The target was a PepSY domain-containing protein from Rhodobacterales: MRLVTLMLAIPALASPAVAHDRCTVPQDQRRPANELRAELKAKGWTVGKIELEEGCYEVRGEDQTGLSVEVLFDPASFQEIGRDD

The starting binder was an antibody Fv: VH: QVQLVQSGAEVKKPGSSVKVSCKASGGSLRRLRSSWVRQAPGQGLEWMGGIIDVIGDTNYAQKFQGRVTITADESSAYMELSSLRSEDTAVYYCATSTGNPRYSGMYYWGQGTLVTVSS VL: DIQMTQSPSTLSASVGDRVTITCRASQNVRNYLAWYQQKPGKAPNLLIYKASNLHTGVPSRFSGSGSGTEFTLTISSLQPDDLATYYCQQDQGYDTFGQGTKVEVK

This is the structural model for those sequences.
């Protein structure tokens, strides 16, 4: 925002270049994380912690094969966005 | 800094319920992970469940699923355990995170609440 | 479920001794491992978070190491104030505690 004078011409580079949220769902459109927990449990996961990270729900737990995982989900659609390793 | 003060000791009969409160000073609990851990006499620590209220998440240990309900508001967390049995006699602790995911673990602990279940 | 096994269950050591407590996870918990100290009659206190980070105010004689499935808490020079029970805890899955290690000072 701000650099003005000549460099203002680069405003915005509003640079999400630093850290870009991978999920941009507004808070009032997020589904409760308990719904994601229930959906994953129905698929055979053991769900541990769910955190809000990069605007996504980050889930730690064990998948249906019992393997420990750390996975990002969209907080509205519950689609898998990626896996953190 | 957060200080956690729990409700006083209780004596309960088998089959009843208990609700333990955990009041935070100096901050809101809705955005923090609040956890409940119990310790039976002479035994180790046993995680019961936790909540992050602001994202609508609760999680319970399988052993307590169906008997425990954990809730939180701006200043307090609550744990209710129903269908009490004598083996539920324990000290019940609340604990919270810092709210910053860069750190982990149960940073702040309440003083504990003794719940005695006897006939 | 991820099970945490501590060893030893009890140890007795002299003031000044180097004390080592181990904690084994039944599967990879990455660095999601914490250590707690509990003195008789008191609530637990956090010592180490994320396997190796010393919590504020914890004496520097305490250190943690390990990743994946095997972790160690070390007290470089045991002090009388270190009489306590120590617990490891993982949070890769459910928060699961080890069974505890009681440290006695001779």
């Amino acid at each position: 925002m701000r650099l003005v004078t000549l460099m203002l011409a680069i405003p915005a580079l509003a640079s999400p270049a630093v850290a870009h949220d991978r999920c941009t769902v507004p808070q009032d459109q997020r589904r409760p994380a308990n719904e994601l927990r229930a959906e994953l449990k129905a698929k055979g996961w053991t769900v541990g912690k769910i955190e809000l990270e990069e605007g996504c729900y980050e889930v730690r737990g064990e998948d249906q094969t019992g393997l420990s995982v750390e996975v990002l989900f969209d907080p509205a659609s519950f689609q898998e966005i990626g896996r953190d390793d | 800094q957060v200080q956690l003060v729990q409700s006083g000791a209780e004596v309960k009969k088998p089959g009843s319920s208990v609700k333990v409160s955990c009041k935070a000073s100096g901050g809101s609990l809705r955005r923090l992970r609040s956890s409940w851990v119990r310790q039976a006499p002479g035994q180790g620590l046993e995680w019961m469940g936790g909540i992050i209220d602001v994202i609508g998440d609760t999680n319970y240990a399988q052993k307590f699923q169906g008997r425990v309900t954990i809730t939180a508001d701006e200043s307090s967390a609550y744990m209710e355990l129903s269908s009490l049995r004598s083996e539920d006699t324990a000290v019940y602790y609340c604990a919270t995170s810092t709210g910053n995911p860069r750190y982990s673990g149960m940073y702040y602990w309440g003083q504990g609440t003794l719940v005695t279940v006897s006939s | 479920d991820i099970q945490m096994t501590q060893s030893p269950s009890t140890l007795s050591a002299s003031v000044g001794d180097r004390v080592t407590i181990t904690c084994r996870a039944s599967q990879n918990v990455r660095n999601y491992l914490a250590w707690y100290q509990q003195k008789p009659g008191k609530a637990p206190n956090l010592l180490i978070y994320k396997a190796s980070n010393l919590h504020t105010g914890v004496p520097s004689r305490f250190s943690g190491s390990g990743s994946g499935t095997e972790f160690t808490l070390t007290i470089s020079s045991l002090q009388p104030d270190d009489l306590a029970t120590y617990y490891c805890q993982q949070d890769q899955g459910y928060d699961t505690f080890g069974q505890g290690t009681k440290v006695e000072v001779k």

H: and L: mark the binder's heavy and light chains, and residues without a prefix belong to the target. Numbering runs sequentially along each chain, not by an antibody scheme. All structures and outcomes here were computed, not measured.

The site spanned a helix and several strands. CDR-H2 sat against Ala33, Asn34 and Arg37 on the helix and reached Ile50 on a strand. The light chain covered a charged stretch of the strands that included Lys49, Arg60 and Glu70. Each mutant was made from, and compared with, the best design so far, which I'll call the template.

The first mutant combined H:I55Y and L:D95Y. H:Ile55, in CDR-H2, had rested against Ala33 and Ile50 and shared a backbone hydrogen bond with Ala33, while L:Asp95, in CDR-L3, had formed a salt bridge with Lys49. Predicted effect on affinity: strongly detrimental. No reliable binding pose emerged, and the template stayed. Tyrosine may have been too bulky at H:55, or losing the salt bridge may have hurt.

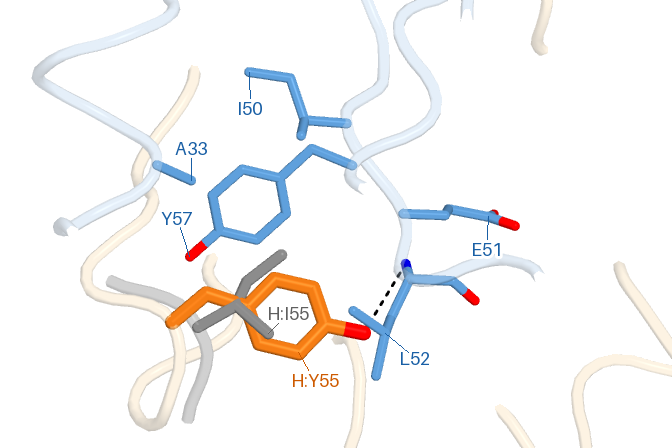
H:I55Y beside Ala33, Ile50, Leu52 and Tyr57, with the old side chain gray, the new one orange and target residues blue. Here and below, any dashes link polar atoms that lie close in one sampled model; the discussion ignores those that don't recur across predictions.

Next came L:Q92H and L:Y94P, both in CDR-L3. L:Gln92 had hydrogen-bonded to the backbone of Gly61 and Val69 and touched Ser68, and L:Tyr94 had leaned on Thr46. The modelled effect on binding was favorable, and this became the template. L:His92 lay against Arg60 and Gly61, hydrogen-bonding to Ser68 and the Gly61 backbone, while L:Pro94 touched both Thr46 and Val47. CDR-L1 also gained contacts with Ser68. A closer fit to the strands seemed likely, though neither mutation could be credited alone.

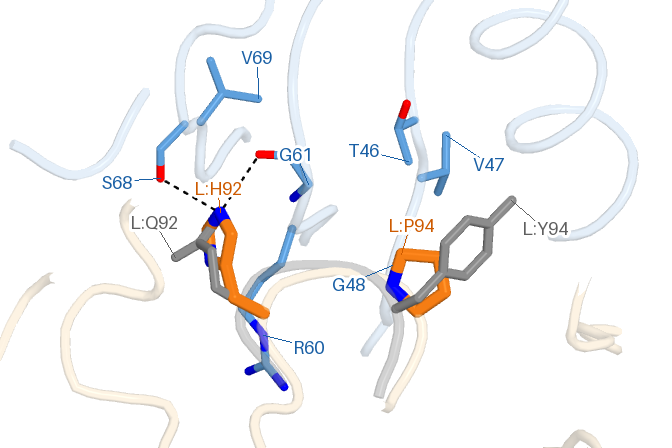
L:Q92H and L:Y94P with Thr46, Val47, Arg60, Gly61 and Ser68.

L:D91S replaced a CDR-L3 aspartate that had made salt bridges to Lys49 and Arg60. The computed verdict was a loss, so the aspartate stayed. Serine still touched Lys49 and kept the backbone hydrogen bond to Arg60, but the salt bridges were gone. That pointed to the value of a negative charge between two basic side chains.

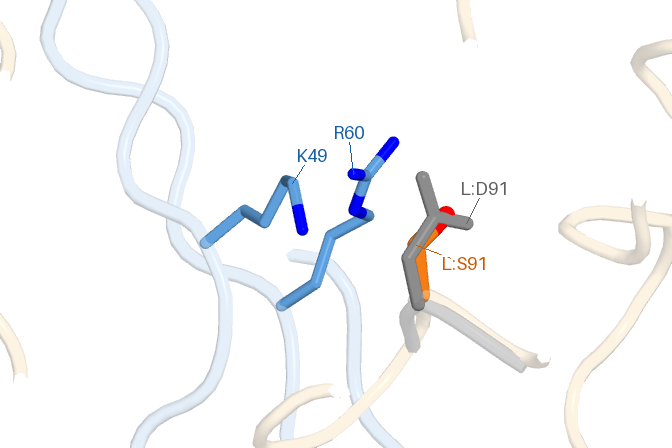
L:D91S with Lys49 and Arg60.

H:G56T, L:R30G and L:D95S went in together. H:Gly56 had bonded to Asn34 through its backbone. L:Arg30, in CDR-L1, had contacted Ser68 and Val69 and paired with Glu70 and Asp85, and L:Asp95 had paired with Lys49. This mutant was predicted to be a far worse binder than the template and was dropped. H:Thr56 added contacts with Pro32 and Ala33, but neither L:Gly30 nor L:Ser95 held on to the target. The missing charge pairs were the likeliest cause.

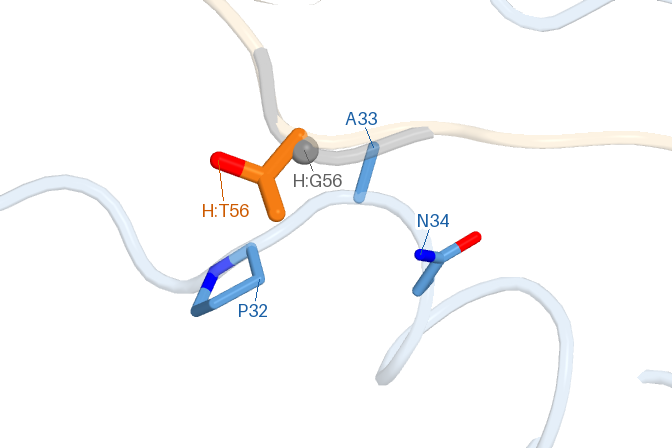
H:G56T with Pro32, Ala33 and Asn34.

Another mutant paired H:D57V with L:Q27E. H:Asp57, in CDR-H2, had sat against Ala33 and Ile50 with a salt bridge to Arg37, whereas L:Gln27 had only grazed Glu62. Expected effect on affinity: strongly detrimental, so neither was kept. H:Val57 reached Ala33, Ile50, Leu52 and Tyr57, and L:Glu27 made no lasting contact. The binder shifted, breaking the hydrogen bonds from H:Ile55 to Ala33 and H:Arg33 to Ile50. Extra hydrophobic contact apparently could not repay the loss of those bonds and the salt bridge.

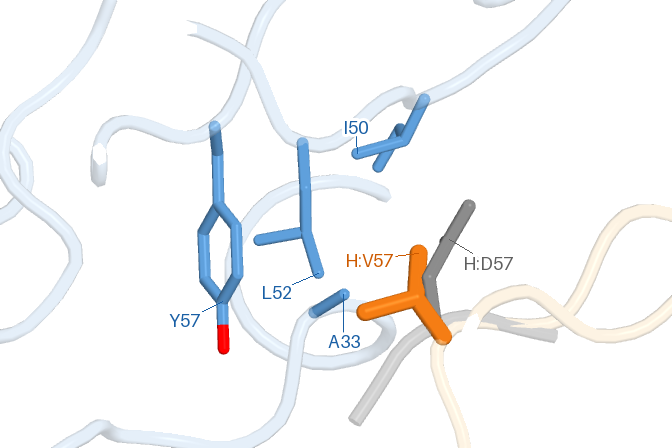
H:D57V with Ala33, Ile50, Leu52 and Tyr57, the old binder overlaid on the new pose.

H:G56R was then tried alone, at the CDR-H2 glycine whose backbone had bonded to Asn34. Its predicted effect on binding was favorable, and it joined the template. Arginine kept the backbone-to-backbone bond with Asn34, lay against Pro32 and hydrogen-bonded to the backbone of target Arg30. It probably helped by reaching a loop that glycine, lacking a side chain, had left untouched.

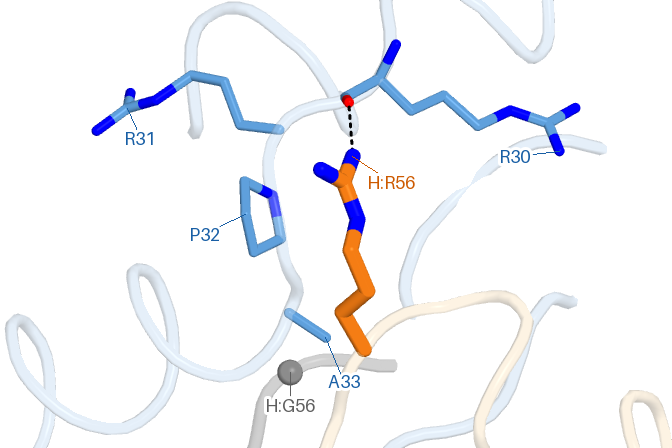
H:G56R with target Arg30, Arg31, Pro32 and Ala33.

H:R30Y in CDR-H1 came with H:D53L and H:V54L in CDR-H2. H:Arg30 and H:Asp53 had made no consistent target contact, and H:Val54 had just brushed Gln27. The computed verdict was a gain, and all three were carried forward. H:Tyr30 hydrogen-bonded to Gln27, H:Leu54 lightly touched Gln27 and Leu52, and H:Leu53 stayed out of contact. The new bond may have helped, but H:Thr58 lost one to Asn34, so the contacts explained the gain only partly.

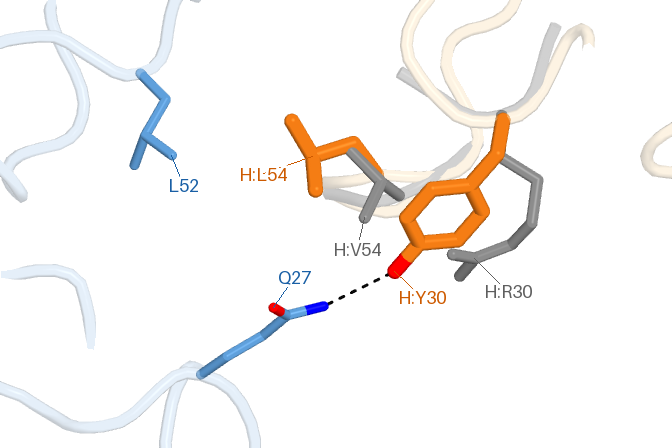
H:V54L and H:R30Y with target Gln27 and Leu52.

H:I55R changed the isoleucine that by then nestled against Ala33, Ile50 and Tyr57. The mutant was modelled as a far worse binder than the template and was discarded. It could not be placed on the target with confidence. A long, charged side chain presumably suited this hydrophobic patch poorly, and the earlier tyrosine mutant was also consistent with a preference for something compact.

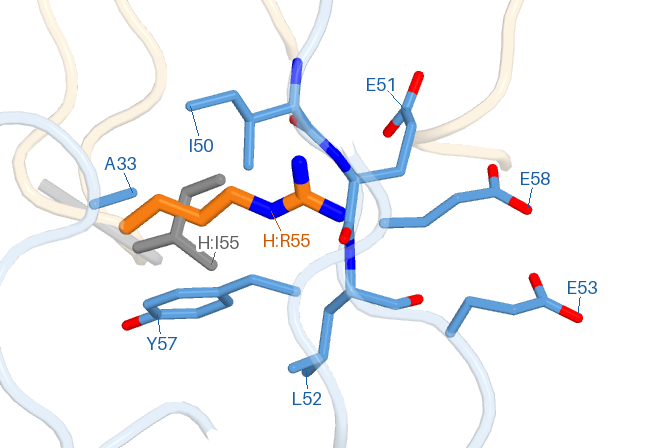
H:I55R overlaid on the template's pose, near Ala33, Ile50, Leu52 and Tyr57.

L:Q27T and L:H92F followed. L:Gln27 had skimmed Glu62 and Gly66, while L:His92 had lain on Arg60 and Gly61 and bonded to Gly61 and Ser68. Effect on affinity: essentially none expected, and the template stood. L:Thr27 hydrogen-bonded to Glu62 and Ser68. L:Phe92 covered Arg60, Gly61, Ser68 and Val69 without histidine's hydrogen bonds, and L:Asn28 and L:Arg30 lost some contact with Ser68. Gains and losses plausibly cancelled.

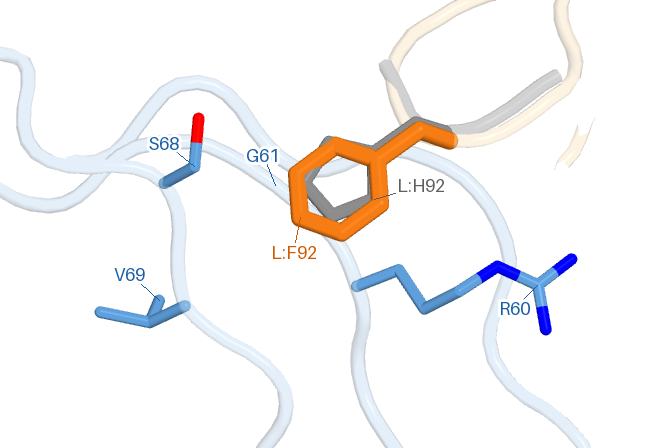
L:H92F with Arg60, Gly61, Ser68 and Val69.

L:Y32Q altered a CDR-L1 tyrosine that had rested on Arg60 and Glu70 and hydrogen-bonded to the latter. The predicted effect on binding was about neutral, so tyrosine remained. Glutamine kept only the Arg60 contact. H:Arg33 and H:Pro101 also let go of Glu51, and L:Asp91 lost its backbone bond to Arg60. The contacts did not explain why this cost so little.

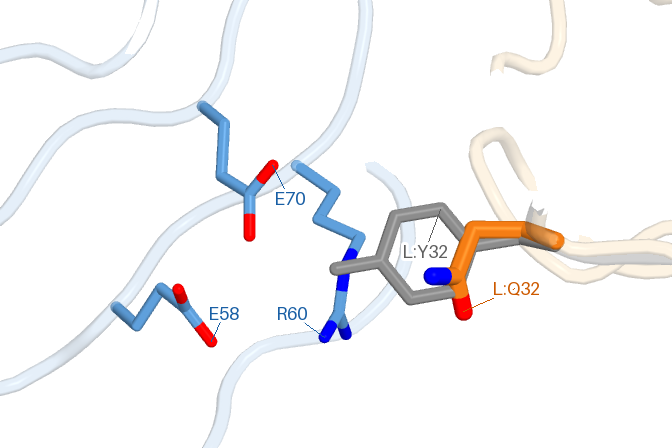
L:Y32Q with Glu58, Arg60 and Glu70.

The next mutant carried H:Y30K, H:D57N and L:P94F. H:Tyr30 had bonded to Gln27, H:Asp57 had touched Ala33 and paired with Arg37, and L:Pro94 had sat on Thr46 and Val47. The computed verdict was a large loss, leaving the template unchanged. There was no trustworthy pose to inspect, and with separate parts of the interface altered, any of the mutations could have contributed.

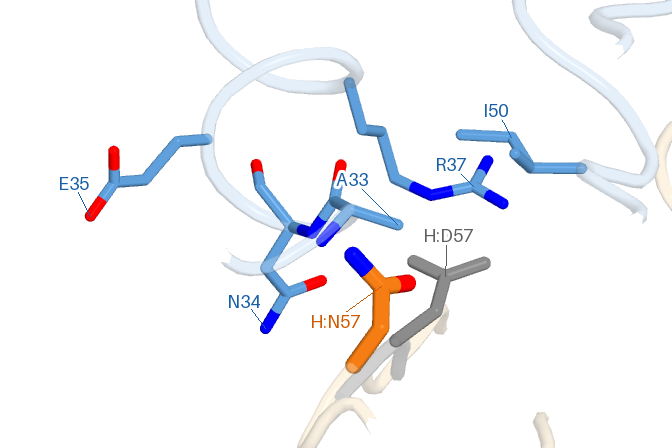
H:D57N overlaid on the template's pose, near Ala33, Asn34, Glu35, Arg37 and Ile50.

H:D57N was then made by itself, swapping the carboxylate beside Ala33 and Arg37 for an amide. This mutant was predicted to bind far worse than the template and was set aside. Again no convincing pose was found. Asparagine is nearly the same size as aspartate, so the charge facing Arg37 was probably what mattered. This mutation alone could have accounted for the preceding loss.

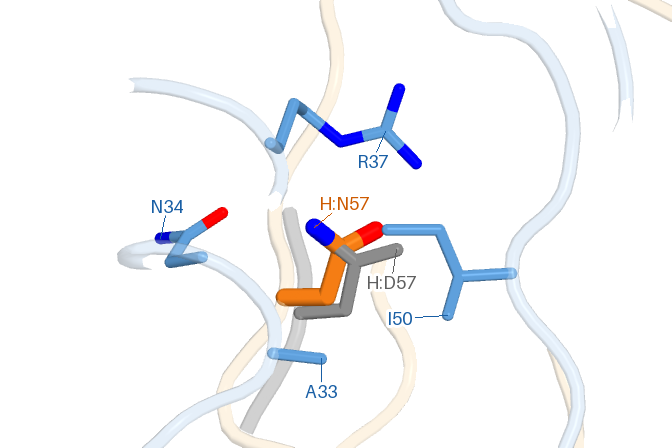
H:D57N superimposed on the template's pose, with Ala33, Asn34, Arg37 and Ile50.

H:Y30L, H:L54F and H:D57G were combined next. H:Tyr30 had bonded to Gln27, H:Leu54 had grazed Gln27 and Leu52, and H:Asp57 had met Ala33 and Arg37. Predicted effect on affinity: strongly detrimental, and none was retained. The binder's placement was uncertain. Removing the H:57 charge was the simplest explanation, which left the other two mutations unjudged.

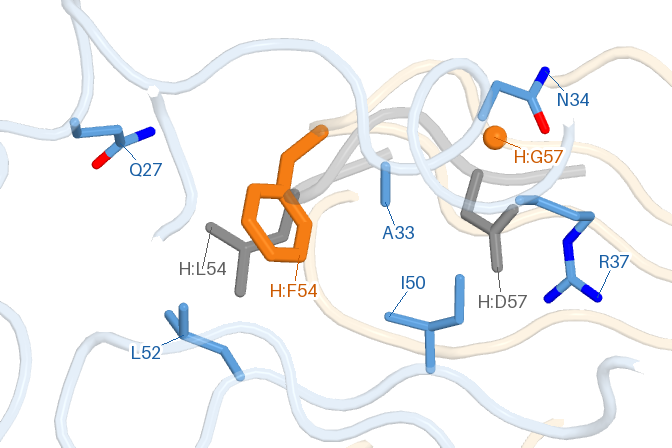
H:L54F and H:D57G overlaid on the template's pose, near Gln27, Ala33, Arg37 and Leu52.

L:Y32K returned to the tyrosine lying across Arg60 and Glu70. Its modelled effect on binding was roughly neutral, and the template was kept. Lysine formed a salt bridge with Glu70 but also lay against the positively charged Arg60, and the heavy-chain contacts with Glu51 again disappeared. The new attraction may have offset those costs, although the glutamine result suggested that the position was simply tolerant.

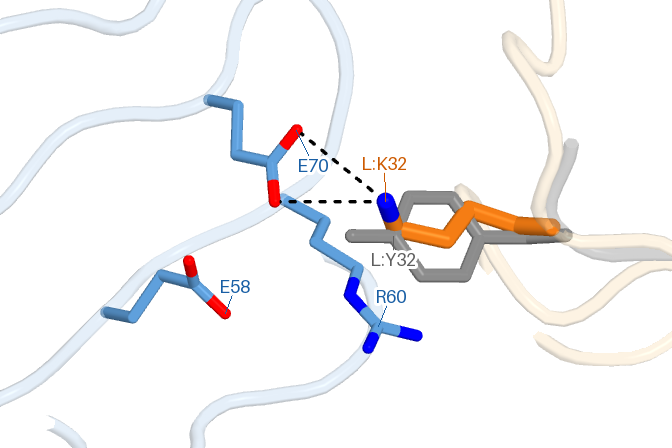
L:Y32K with Glu58, Arg60 and Glu70.

H:R56E was paired with L:D91L. H:Arg56 had contacted target Arg30, Pro32 and Asn34, and L:Asp91 had bridged Lys49 and Arg60. The computed verdict was a large loss, and both were dropped. No dependable pose came out. Given the earlier serine result, putting an uncharged leucine between two basic residues was a likely cause, but a contribution from H:Glu56 could not be excluded.

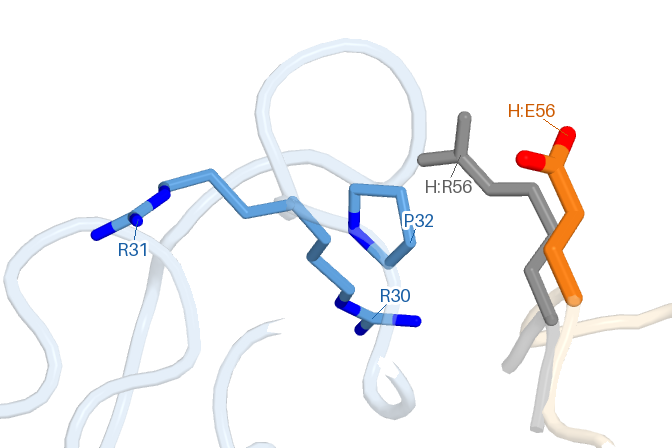
H:R56E overlaid on the template's pose, near target Arg30, Arg31 and Pro32.

H:R56D went in with H:T58E. H:Arg56 had reached target Arg30 and Pro32, and both old residues had bonded to Asn34 through their backbones. The mutant was predicted to be about as good a binder as the template, which stayed in place. H:Asp56 lost the Arg30 bond but still touched Pro32, both backbones still held Asn34, and L:Arg30 gained a salt bridge with Asp85. A positive charge at H:56 therefore seemed unnecessary, at least alongside H:Glu58.

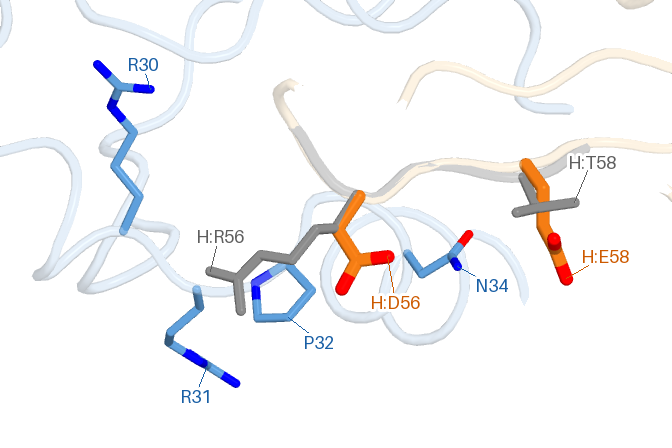
H:R56D and H:T58E with target Arg30, Arg31, Pro32 and Asn34.

The best design overall carried H:R30Y, H:D53L, H:V54L, H:G56R, L:Q92H and L:Y94P. It had a confidently modelled interface and was predicted to bind far better than the starting Fv.

Its sequence was: VH: QVQLVQSGAEVKKPGSSVKVSCKASGGSLYRLRSSWVRQAPGQGLEWMGGIILLIRDTNYAQKFQGRVTITADESSAYMELSSLRSEDTAVYYCATSTGNPRYSGMYYWGQGTLVTVSS VL: DIQMTQSPSTLSASVGDRVTITCRASQNVRNYLAWYQQKPGKAPNLLIYKASNLHTGVPSRFSGSGSGTEFTLTISSLQPDDLATYYCQQDHGPDTFGQGTKVEVK

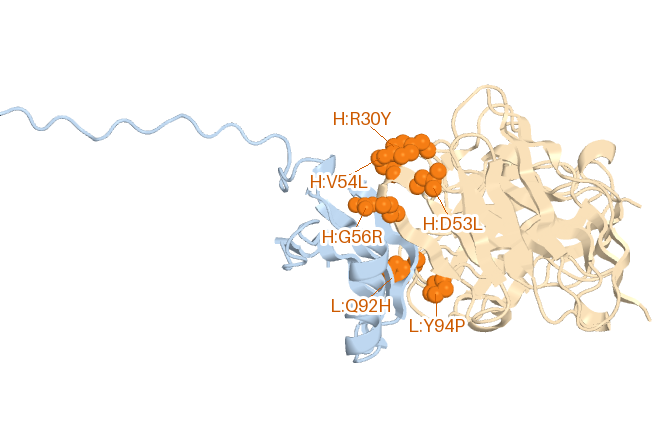
The whole final complex, with the target pale blue, the binder pale orange and side chains that differ from the start as orange spheres.

For this target, the predictions most clearly favored acidic side chains facing its basic ones, with aspartate at H:57 for Arg37 and at L:91 for Lys49 and Arg60. They also favored a compact hydrophobic residue, isoleucine, at H:55 against Ala33, Ile50 and Tyr57. L:Arg30 opposite Glu70 and L:Asp95 looked worth keeping too, though they were changed only in combinations.

Around that core, the predictions favored a side chain at H:56 that reached Pro32 while preserving the backbone bond to Asn34, with arginine the one isolated gain. Histidine at L:92 with proline at L:94 helped as a pair, and H:Tyr30 with leucines at H:53 and H:54 helped as a set. L:32 accepted tyrosine, glutamine or lysine. The changes to avoid were neutralizing H:Asp57 or L:Asp91, even conservatively, and putting a charged or probably any bulky side chain at H:55.